Designing a minibinder for protein phosphatase 1 regulatory subunit 3D

How can a helical binder cover a greasy patch while satisfying the polar groups around it? This site on protein phosphatase 1 regulatory subunit 3D sets prolines, leucines and aromatic rings beside hydrogen-bonding side chains and charges of both signs. Every structure and outcome here comes from computation, with nothing measured in a laboratory.

Target sequence: PLQCLVPASPPPVEAADFGERLRRQLVCLERVTCSDLGISGTVRVLNLAFEKQVTVRYTFSGWRSVHEAVARWRGPAGAEGTEDVFAFGFPVPPFLLELGSRVHFALRYRVAGAEHWDNNDGCDYSLTCRNHALHMPRGECEESWIHFI

Starting binder sequence: QSSKKLIAFLLRLKYYKFRKSFKRFAKAFQAKIKSKSKSSSKEVVDELSDWARQFSKIFKTELIVLLKKAQ

Co-folded model of the target and the binder:
């Protein structure tokens, strides 16, 4: 297969307005990429309290089914530790990948008794399965999965 | 609920992408174990176990969605 998931937009952390979005939303996606086992990314939050919960809500089915992944703290960011970075990852079973398939997600940040969201201004963040002609790894061996059943 | 029964049902509905998807998962998981097991840290083993658990849950849930769409 020559298909891979590609983010629909550039990394928010590289946009000029990232800091303003972070201050407004208290949580903002930094970047998302397709990893060797699925999707991974990082999230920036404002450091408002020691206890923080960052969760990714995601879907392969246009929100007919919803999954959650808990993001894990990676370290401080910003001047004098005013921000933190969390990392997340979730698998994407390859049978969900067809040309044009989409993964949608939004971020939830719970801190100091309040809940904040980054849902890309209501549009969701997304990745789309695209045919990548310059990236031509050979397909998998079909025999191996029989031994798992 | 038997995973073999669910798999057989999907094959009867001709969702052959399931076979390739499971083979891709198995191959990626084996490669991850092979590259990480030399370190043998509990953290690496726990991470791979969590990944496999998440994959299993997604797989089962999304197959049910596909079955409902096939009706």
């Amino acid at each position: 297969p020559l298909q891979c998931l590609v983010p629909a937009s550039p990394p928010p952390v590289e946009a000029a307005d990232f800091g303003e979005r972070l201050r407004r939303q208290l949580v903002c996606l930094e970047r998302v990429t397709c990893s060797d086992l699925g999707i991974s990314g990082t999230v920036r939050v404002l450091n408002l309290a020691f206890e923080k919960q960052v969760t990714v809500r995601y879907t392969f089915s246009g929100w007919r089914s919803v999954h959650e992944a808990v993001a894990r703290w990676r370290g401080p960011a910003g001047a004098e530790g005013t921000e933190d970075v969390f990392a997340f990852g979730f698998p994407v079973p390859p049978f969900l990948l067809e040309l044009g398939s989409r993964v949608h997600f939004a971020l939830r940040y719970r801190v100091a008794g309040a809940e904040h969201w980054d849902n890309n201004d209501g549009c969701d963040y997304s990745l789309t399965c695209r045919n990548h002609a310059l990236h031509m790894p050979r397909g998998e061996c079909e025999e191996s999965w029989i031994h798992f059943i | 609920q038997s995973s073999k029964k669910l798999i057989a049902f999907l094959l009867r509905l001709k969702y052959y992408k399931f076979r390739k998807s499971f083979k891709r998962f198995a191959k990626a998981f084996q490669a991850k174990i092979k590259s990480k097991s030399k370190s043998s840290s509990k953290e690496v083993v726990d991470e791979l176990s969590d990944w496999a658990r998440q994959f299993s849950k997604i797989f089962k849930t999304e197959l049910i969605v596909l079955l409902k769409k096939a009706q």

The 71-residue binder meets the target with two helices. The first touches target L37 and P94, while the second runs across target P91, F60, H67 and F95. Each mutant is made from, and compared with, the baseline, meaning the best design so far.

1. What follows from changing the binder's A to P at position 28, I to P at position 58 and F to L at position 59? Prediction: a large predicted loss. In the baseline, binder A28 touches target L37, binder I58 nestles among target Y58, F60, H67, P91 and P93, and binder F59 meets target F95. The mutant cannot be placed reliably. Proline lacks the backbone hydrogen a helix needs, so distortion of both helices is plausible.

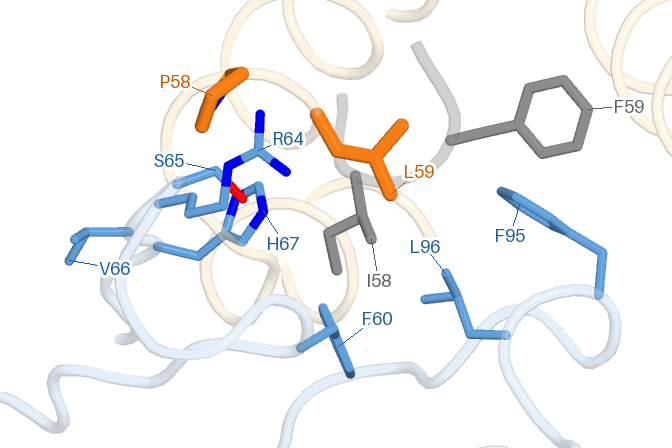
I to P at position 58 and F to L at position 59, with old side chains gray, new ones orange and target residues, including F60, H67 and F95, blue. Dashes in these pictures mark polar contacts in a single prediction; the description keeps to bonds found in a majority of the models.

2. How does the binder fare with I to Y at position 58 and K to W at position 69? Prediction: predicted affinity falls sharply. Replacing binder K69 removes a positive charge near target R64, yet no dependable complex emerges. Tyrosine may be too bulky for the niche that binder I58 fills, although the tryptophan could also contribute.

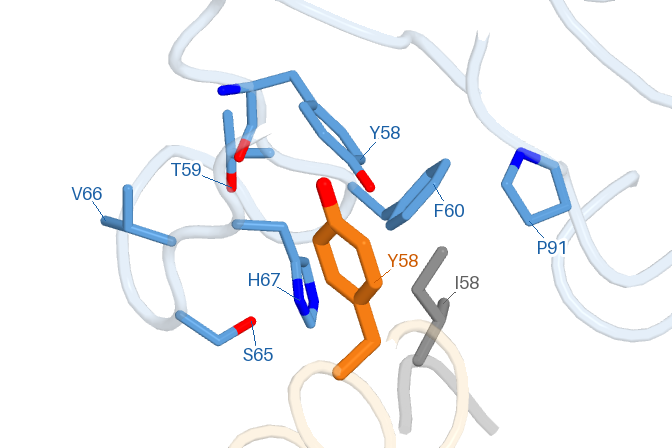
I to Y at position 58, with target Y58, F60, H67 and P91.

3. What about I to V at position 7 and K to H at position 27? Prediction: predicted affinity is essentially unchanged, and the baseline stays. The binder shifts on the target, but neither of these first-helix positions makes a lasting contact before or after, which may explain their tolerance.

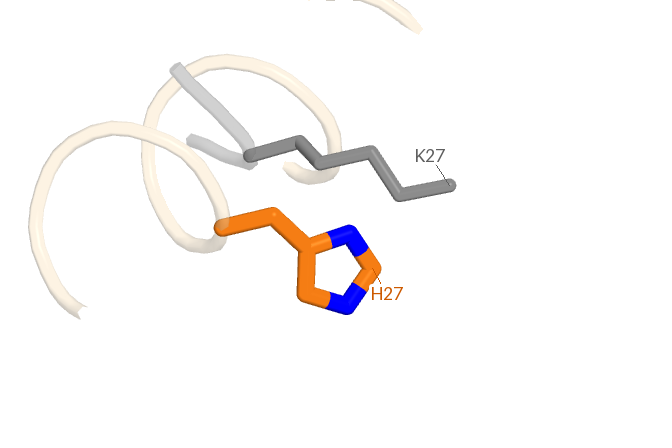
K to H at position 27, with no target residue near enough to draw.

4. What comes of K to P at position 23 and E to D at position 62? Prediction: a far poorer predicted binder, with no trustworthy placement. Binder K23 has no regular partner, whereas binder E62 hydrogen-bonds to target S65 and H67 and lies against F60, F95 and L96. Proline may disrupt the first helix, and the shorter aspartate may cover less surface.

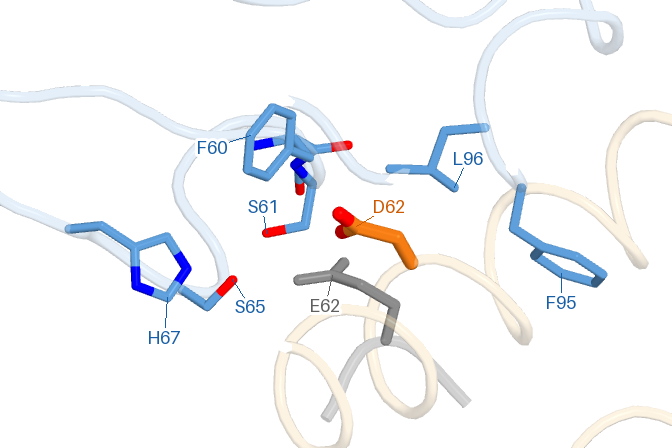
E to D at position 62, with target F60, S65, H67 and L96.

5. Suppose we combine F to E at position 18, K to R at position 23 and F to H at position 55? Prediction: predicted affinity decreases greatly. In the baseline, binder F18 touches target W145, and binder F55 covers target P91 and P93. The mutant's position is uncertain. Making both rings' positions more polar probably costs hydrophobic contact, but no substitution is tested alone.

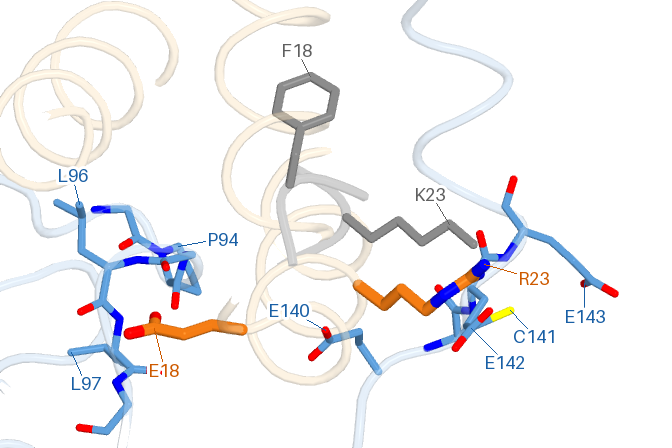
K to R at position 23 and F to E at position 18, with target P93 to E98 and E140 to E143.

6. What is the effect of S to Q at position 21 and F to K at position 59? Prediction: the predicted loss is large. Binder S21 and F59 originally rest against target P94 and F95, respectively, and the mutant finds no convincing fit. A charged lysine is probably a poor partner for that nonpolar surface, though the larger glutamine may matter too.

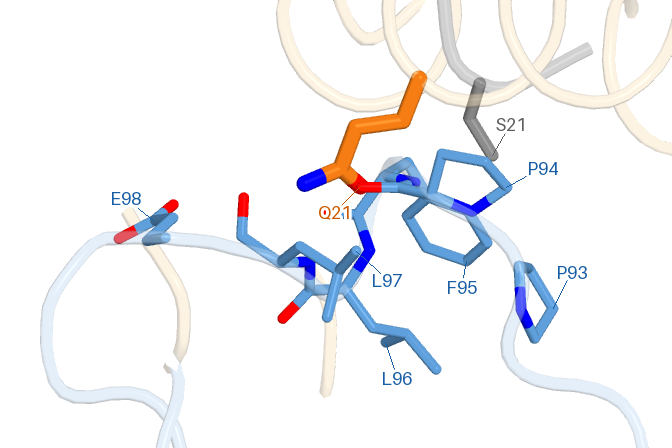
S to Q at position 21, with target P93, P94 and F95.

7. Where do K to F at position 23 and L to R at position 63 lead? Prediction: predicted affinity holds about level, so neither is kept. As the binder moves, its F23 reaches target W145 and its Q54 meets target A69, while position 63 loses target F95. The new contacts may offset the lost one.

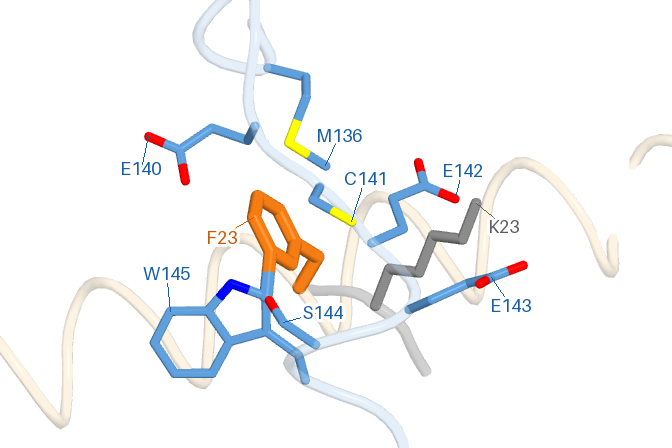
K to F at position 23, with target M136, E143 and W145.

8. What happens with S to E at position 21 and V to R at position 44? Prediction: predicted affinity increases, and this mutant becomes the baseline. Binder E21 touches target P94 as serine does, and position 44 has no persistent contact in either form. The binder shifts, and its E62 loses target F95. These contacts do not explain the improvement.

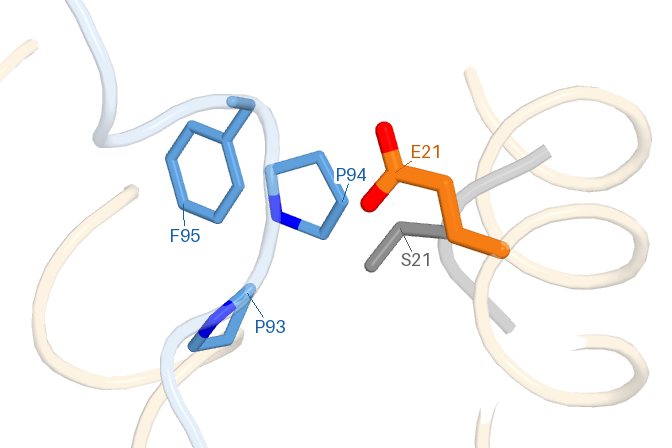
S to E at position 21, with target P93, P94 and F95.

9. How much do I to L at position 58 and K to M at position 69 matter? Prediction: predicted affinity falls steeply, and no reliable arrangement remains. Binder K69 lies against target R64 despite their like charges, so replacing it could cost packing. Leucine matches isoleucine in size but branches differently, and the niche at target Y58, F60 and H67 may be selective for shape.

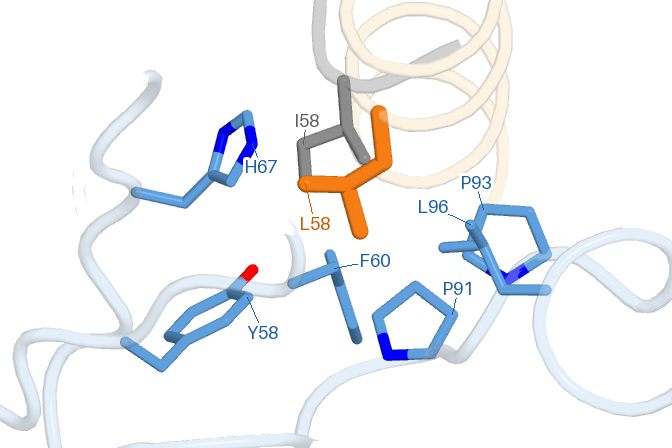
I to L at position 58, with target Y58, F60, H67 and P91.

10. What results from F to M at position 29, F to K at position 59 and E to Q at position 62? Prediction: a much poorer predicted binder, whose placement is unresolved. The substitutions alter the binder's ring against target L37, its ring against target F95 and its acid bonded to target S65 and H67. Lysine at position 59 is again a suspect, though never isolated.

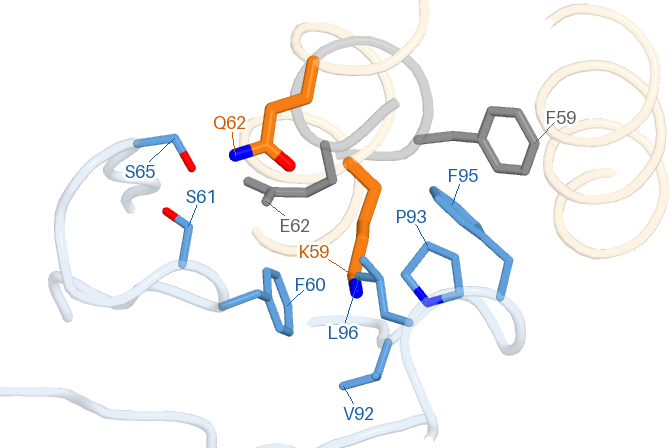
E to Q at position 62 and F to K at position 59, with target F60, S65, P93 and F95.

11. And F to R at position 29 with E to D at position 62? Prediction: predicted affinity decreases. Binder R29 still touches target L37. Binder D62 keeps the hydrogen bonds to target S65 and H67 but loses F60 and L96. Despite new contacts elsewhere, the shorter acid or the charge beside a leucine seems to carry a cost.

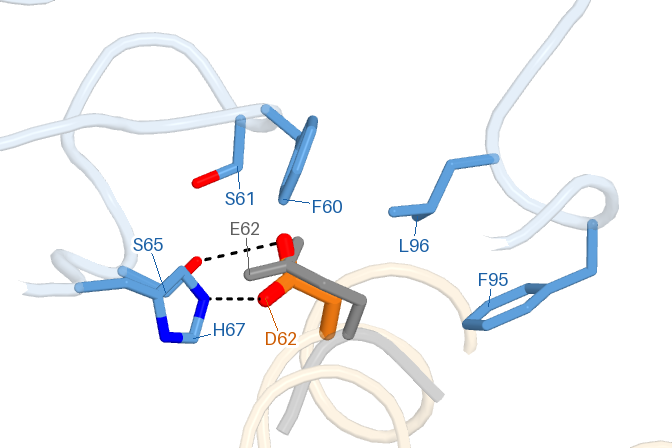
E to D at position 62, with target F60, S65, H67 and L96.

12. What do A to R at position 28 and E to M at position 47 bring? Prediction: a predicted gain, and both carry forward. Where alanine only grazes target D36 and L37, binder R28 lies along D36 and forms a salt bridge with it. Position 47 gives up a faint contact with target R72. The new charge pair is a plausible cause, although the methionine and rearranged contacts at binder K17 and F25 may contribute.

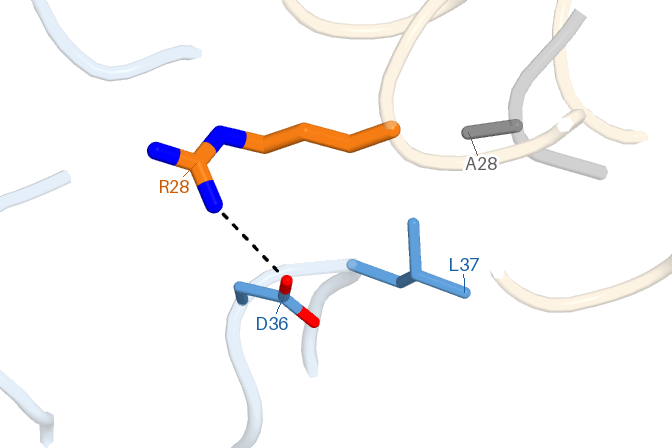
A to R at position 28, with target D36 and L37.

13. How do Y to A at position 16, F to N at position 55 and F to W at position 59 play out? Prediction: predicted affinity falls a long way. Position 16 stays off the interface, and binder W59 preserves contact with target P93 and F95. Binder N55 keeps target P91 but loses P93 and P94, and in the shifted complex binder K17 and E21 release target F95. A polar amide may suit these prolines poorly, or tryptophan's bulk may displace the binder.

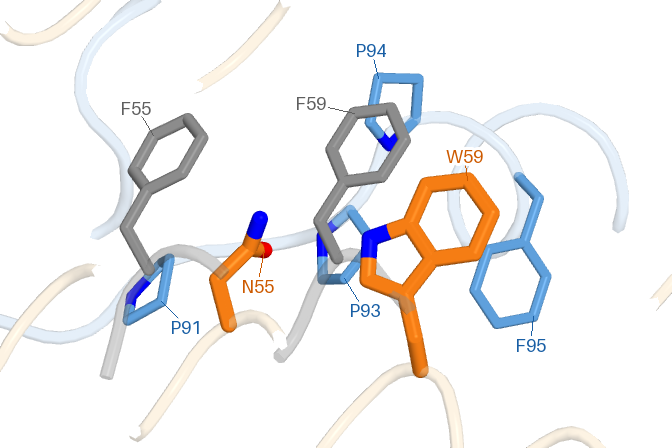
F to N at position 55 and F to W at position 59, with target P91, P93, P94 and F95.

14. What if we pair F to W at position 18 with V to E at position 65? Prediction: a poorer predicted binder. Binder W18 reaches target P94, whereas F18 has no stable partner in this baseline. Binder V65 only brushes target S61 and S65, while the glutamate forms a salt bridge with target R64. Binder K17 loses target F95, but the contacts give no clear explanation.

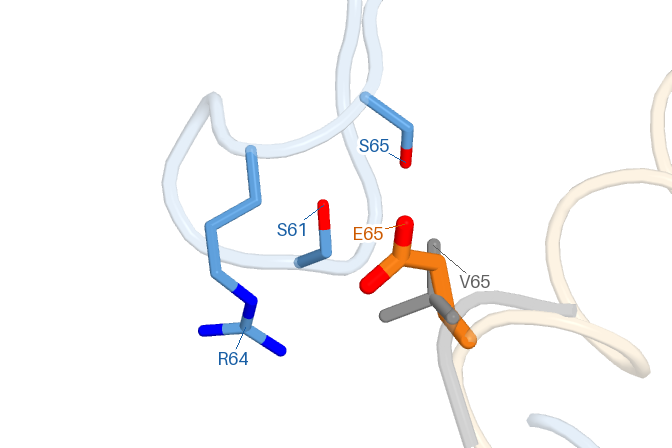
V to E at position 65, with target S61, R64 and S65.

15. What follows from W to M at position 51, F to L at position 55 and V to E at position 65? Prediction: predicted affinity rises, and all three join the baseline. Binder M51 retains tryptophan's contacts with target G89, F90 and P91, binder L55 keeps only target P91, and binder E65 rests on target S65. The binder resettles: its F18, F22 and F25 gain target L96, F95 and V92, respectively, while its K17 and E21 lose contacts. Smaller nonpolar side chains may let the first helix's rings seat better, though no single substitution can take the credit.

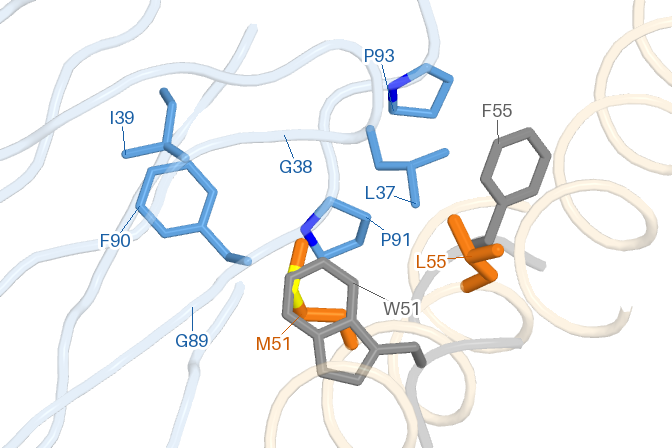
W to M at position 51 and F to L at position 55, with target G89, F90, P91 and P93.

16. How does the binder respond to K to A at position 5 and F to W at position 18? Prediction: no appreciable change in predicted affinity, so the baseline stands. Position 5 has no consistent contact, and either ring at position 18 covers target F95 and L96. Binder R28 adds packing against target D36, apparently to little effect.

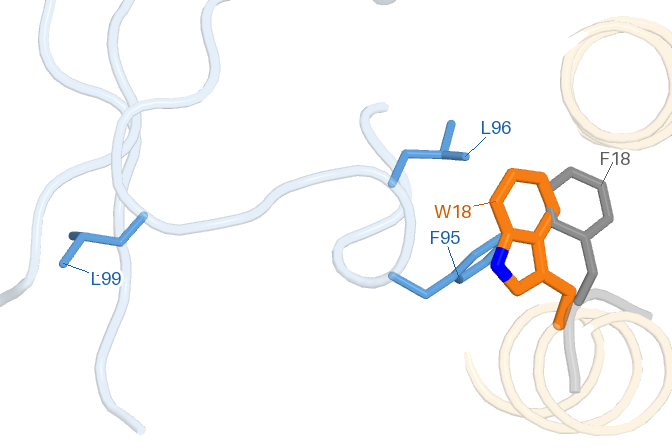
F to W at position 18, with target F95, L96 and L99.

17. What about R to V at position 24, S to A at position 39 and D to S at position 50? Prediction: a large predicted loss, leaving no credible complex. Of the replaced binder residues, only D50 regularly engages the target, through a salt bridge to R72. Short, neutral serine cannot reproduce that pairing, which makes it the likeliest cause, though the other substitutions could affect the fold.

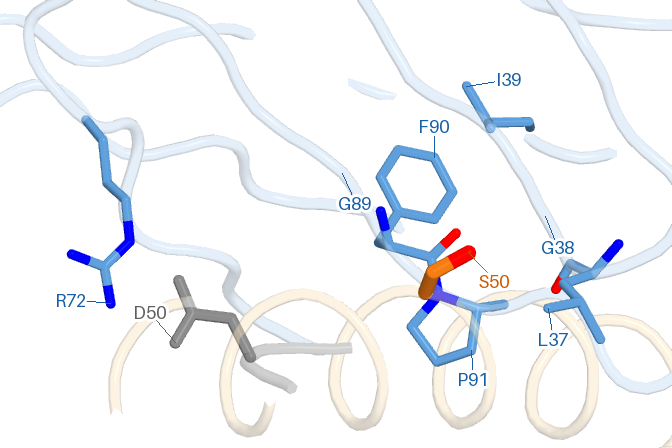
D to S at position 50, with target R72, G89 and F90.

The best design overall is mutant 15, a far better predicted binder than the start. It carries E21, R28, R44, M47, M51, L55 and E65.

Final binder sequence: QSSKKLIAFLLRLKYYKFRKEFKRFAKRFQAKIKSKSKSSSKERVDMLSDMARQLSKIFKTELIELLKKAQ

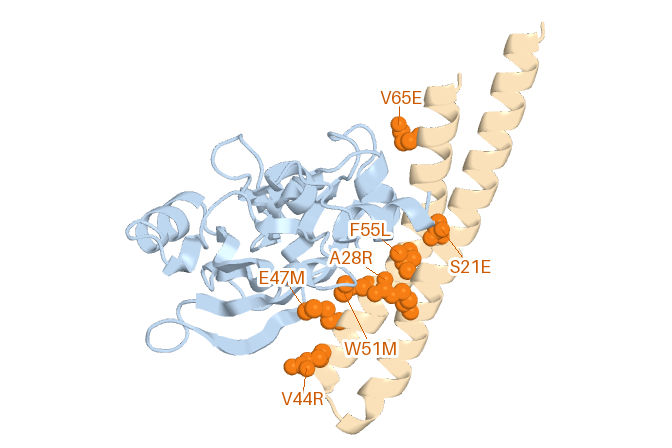
The whole final complex, with the target pale blue, the binder pale orange and side chains that differ from the start as orange spheres.

What does this target want from a binder? The predictions favor a nonpolar center of the right shape: isoleucine at binder position 58 against target Y58, F60, H67 and P91, and moderately sized hydrophobic residues at positions 51 and 55 over target P91. Binder rings at positions 18, 22, 25 and 29 cover target L37 and the stretch from P91 to L96.

Around that center, the predictions favor aspartate at binder position 50 for target R72, arginine at position 28 for target D36, and glutamate at position 62, which hydrogen-bonds to target S65 and H67 while reaching L96. They argue against proline within the helices, reshaping position 58, polar residues at position 55, lysine at position 59, and removing the acid at position 50 or altering it at 62. Because the substitutions come in groups, each of these preferences remains an inference.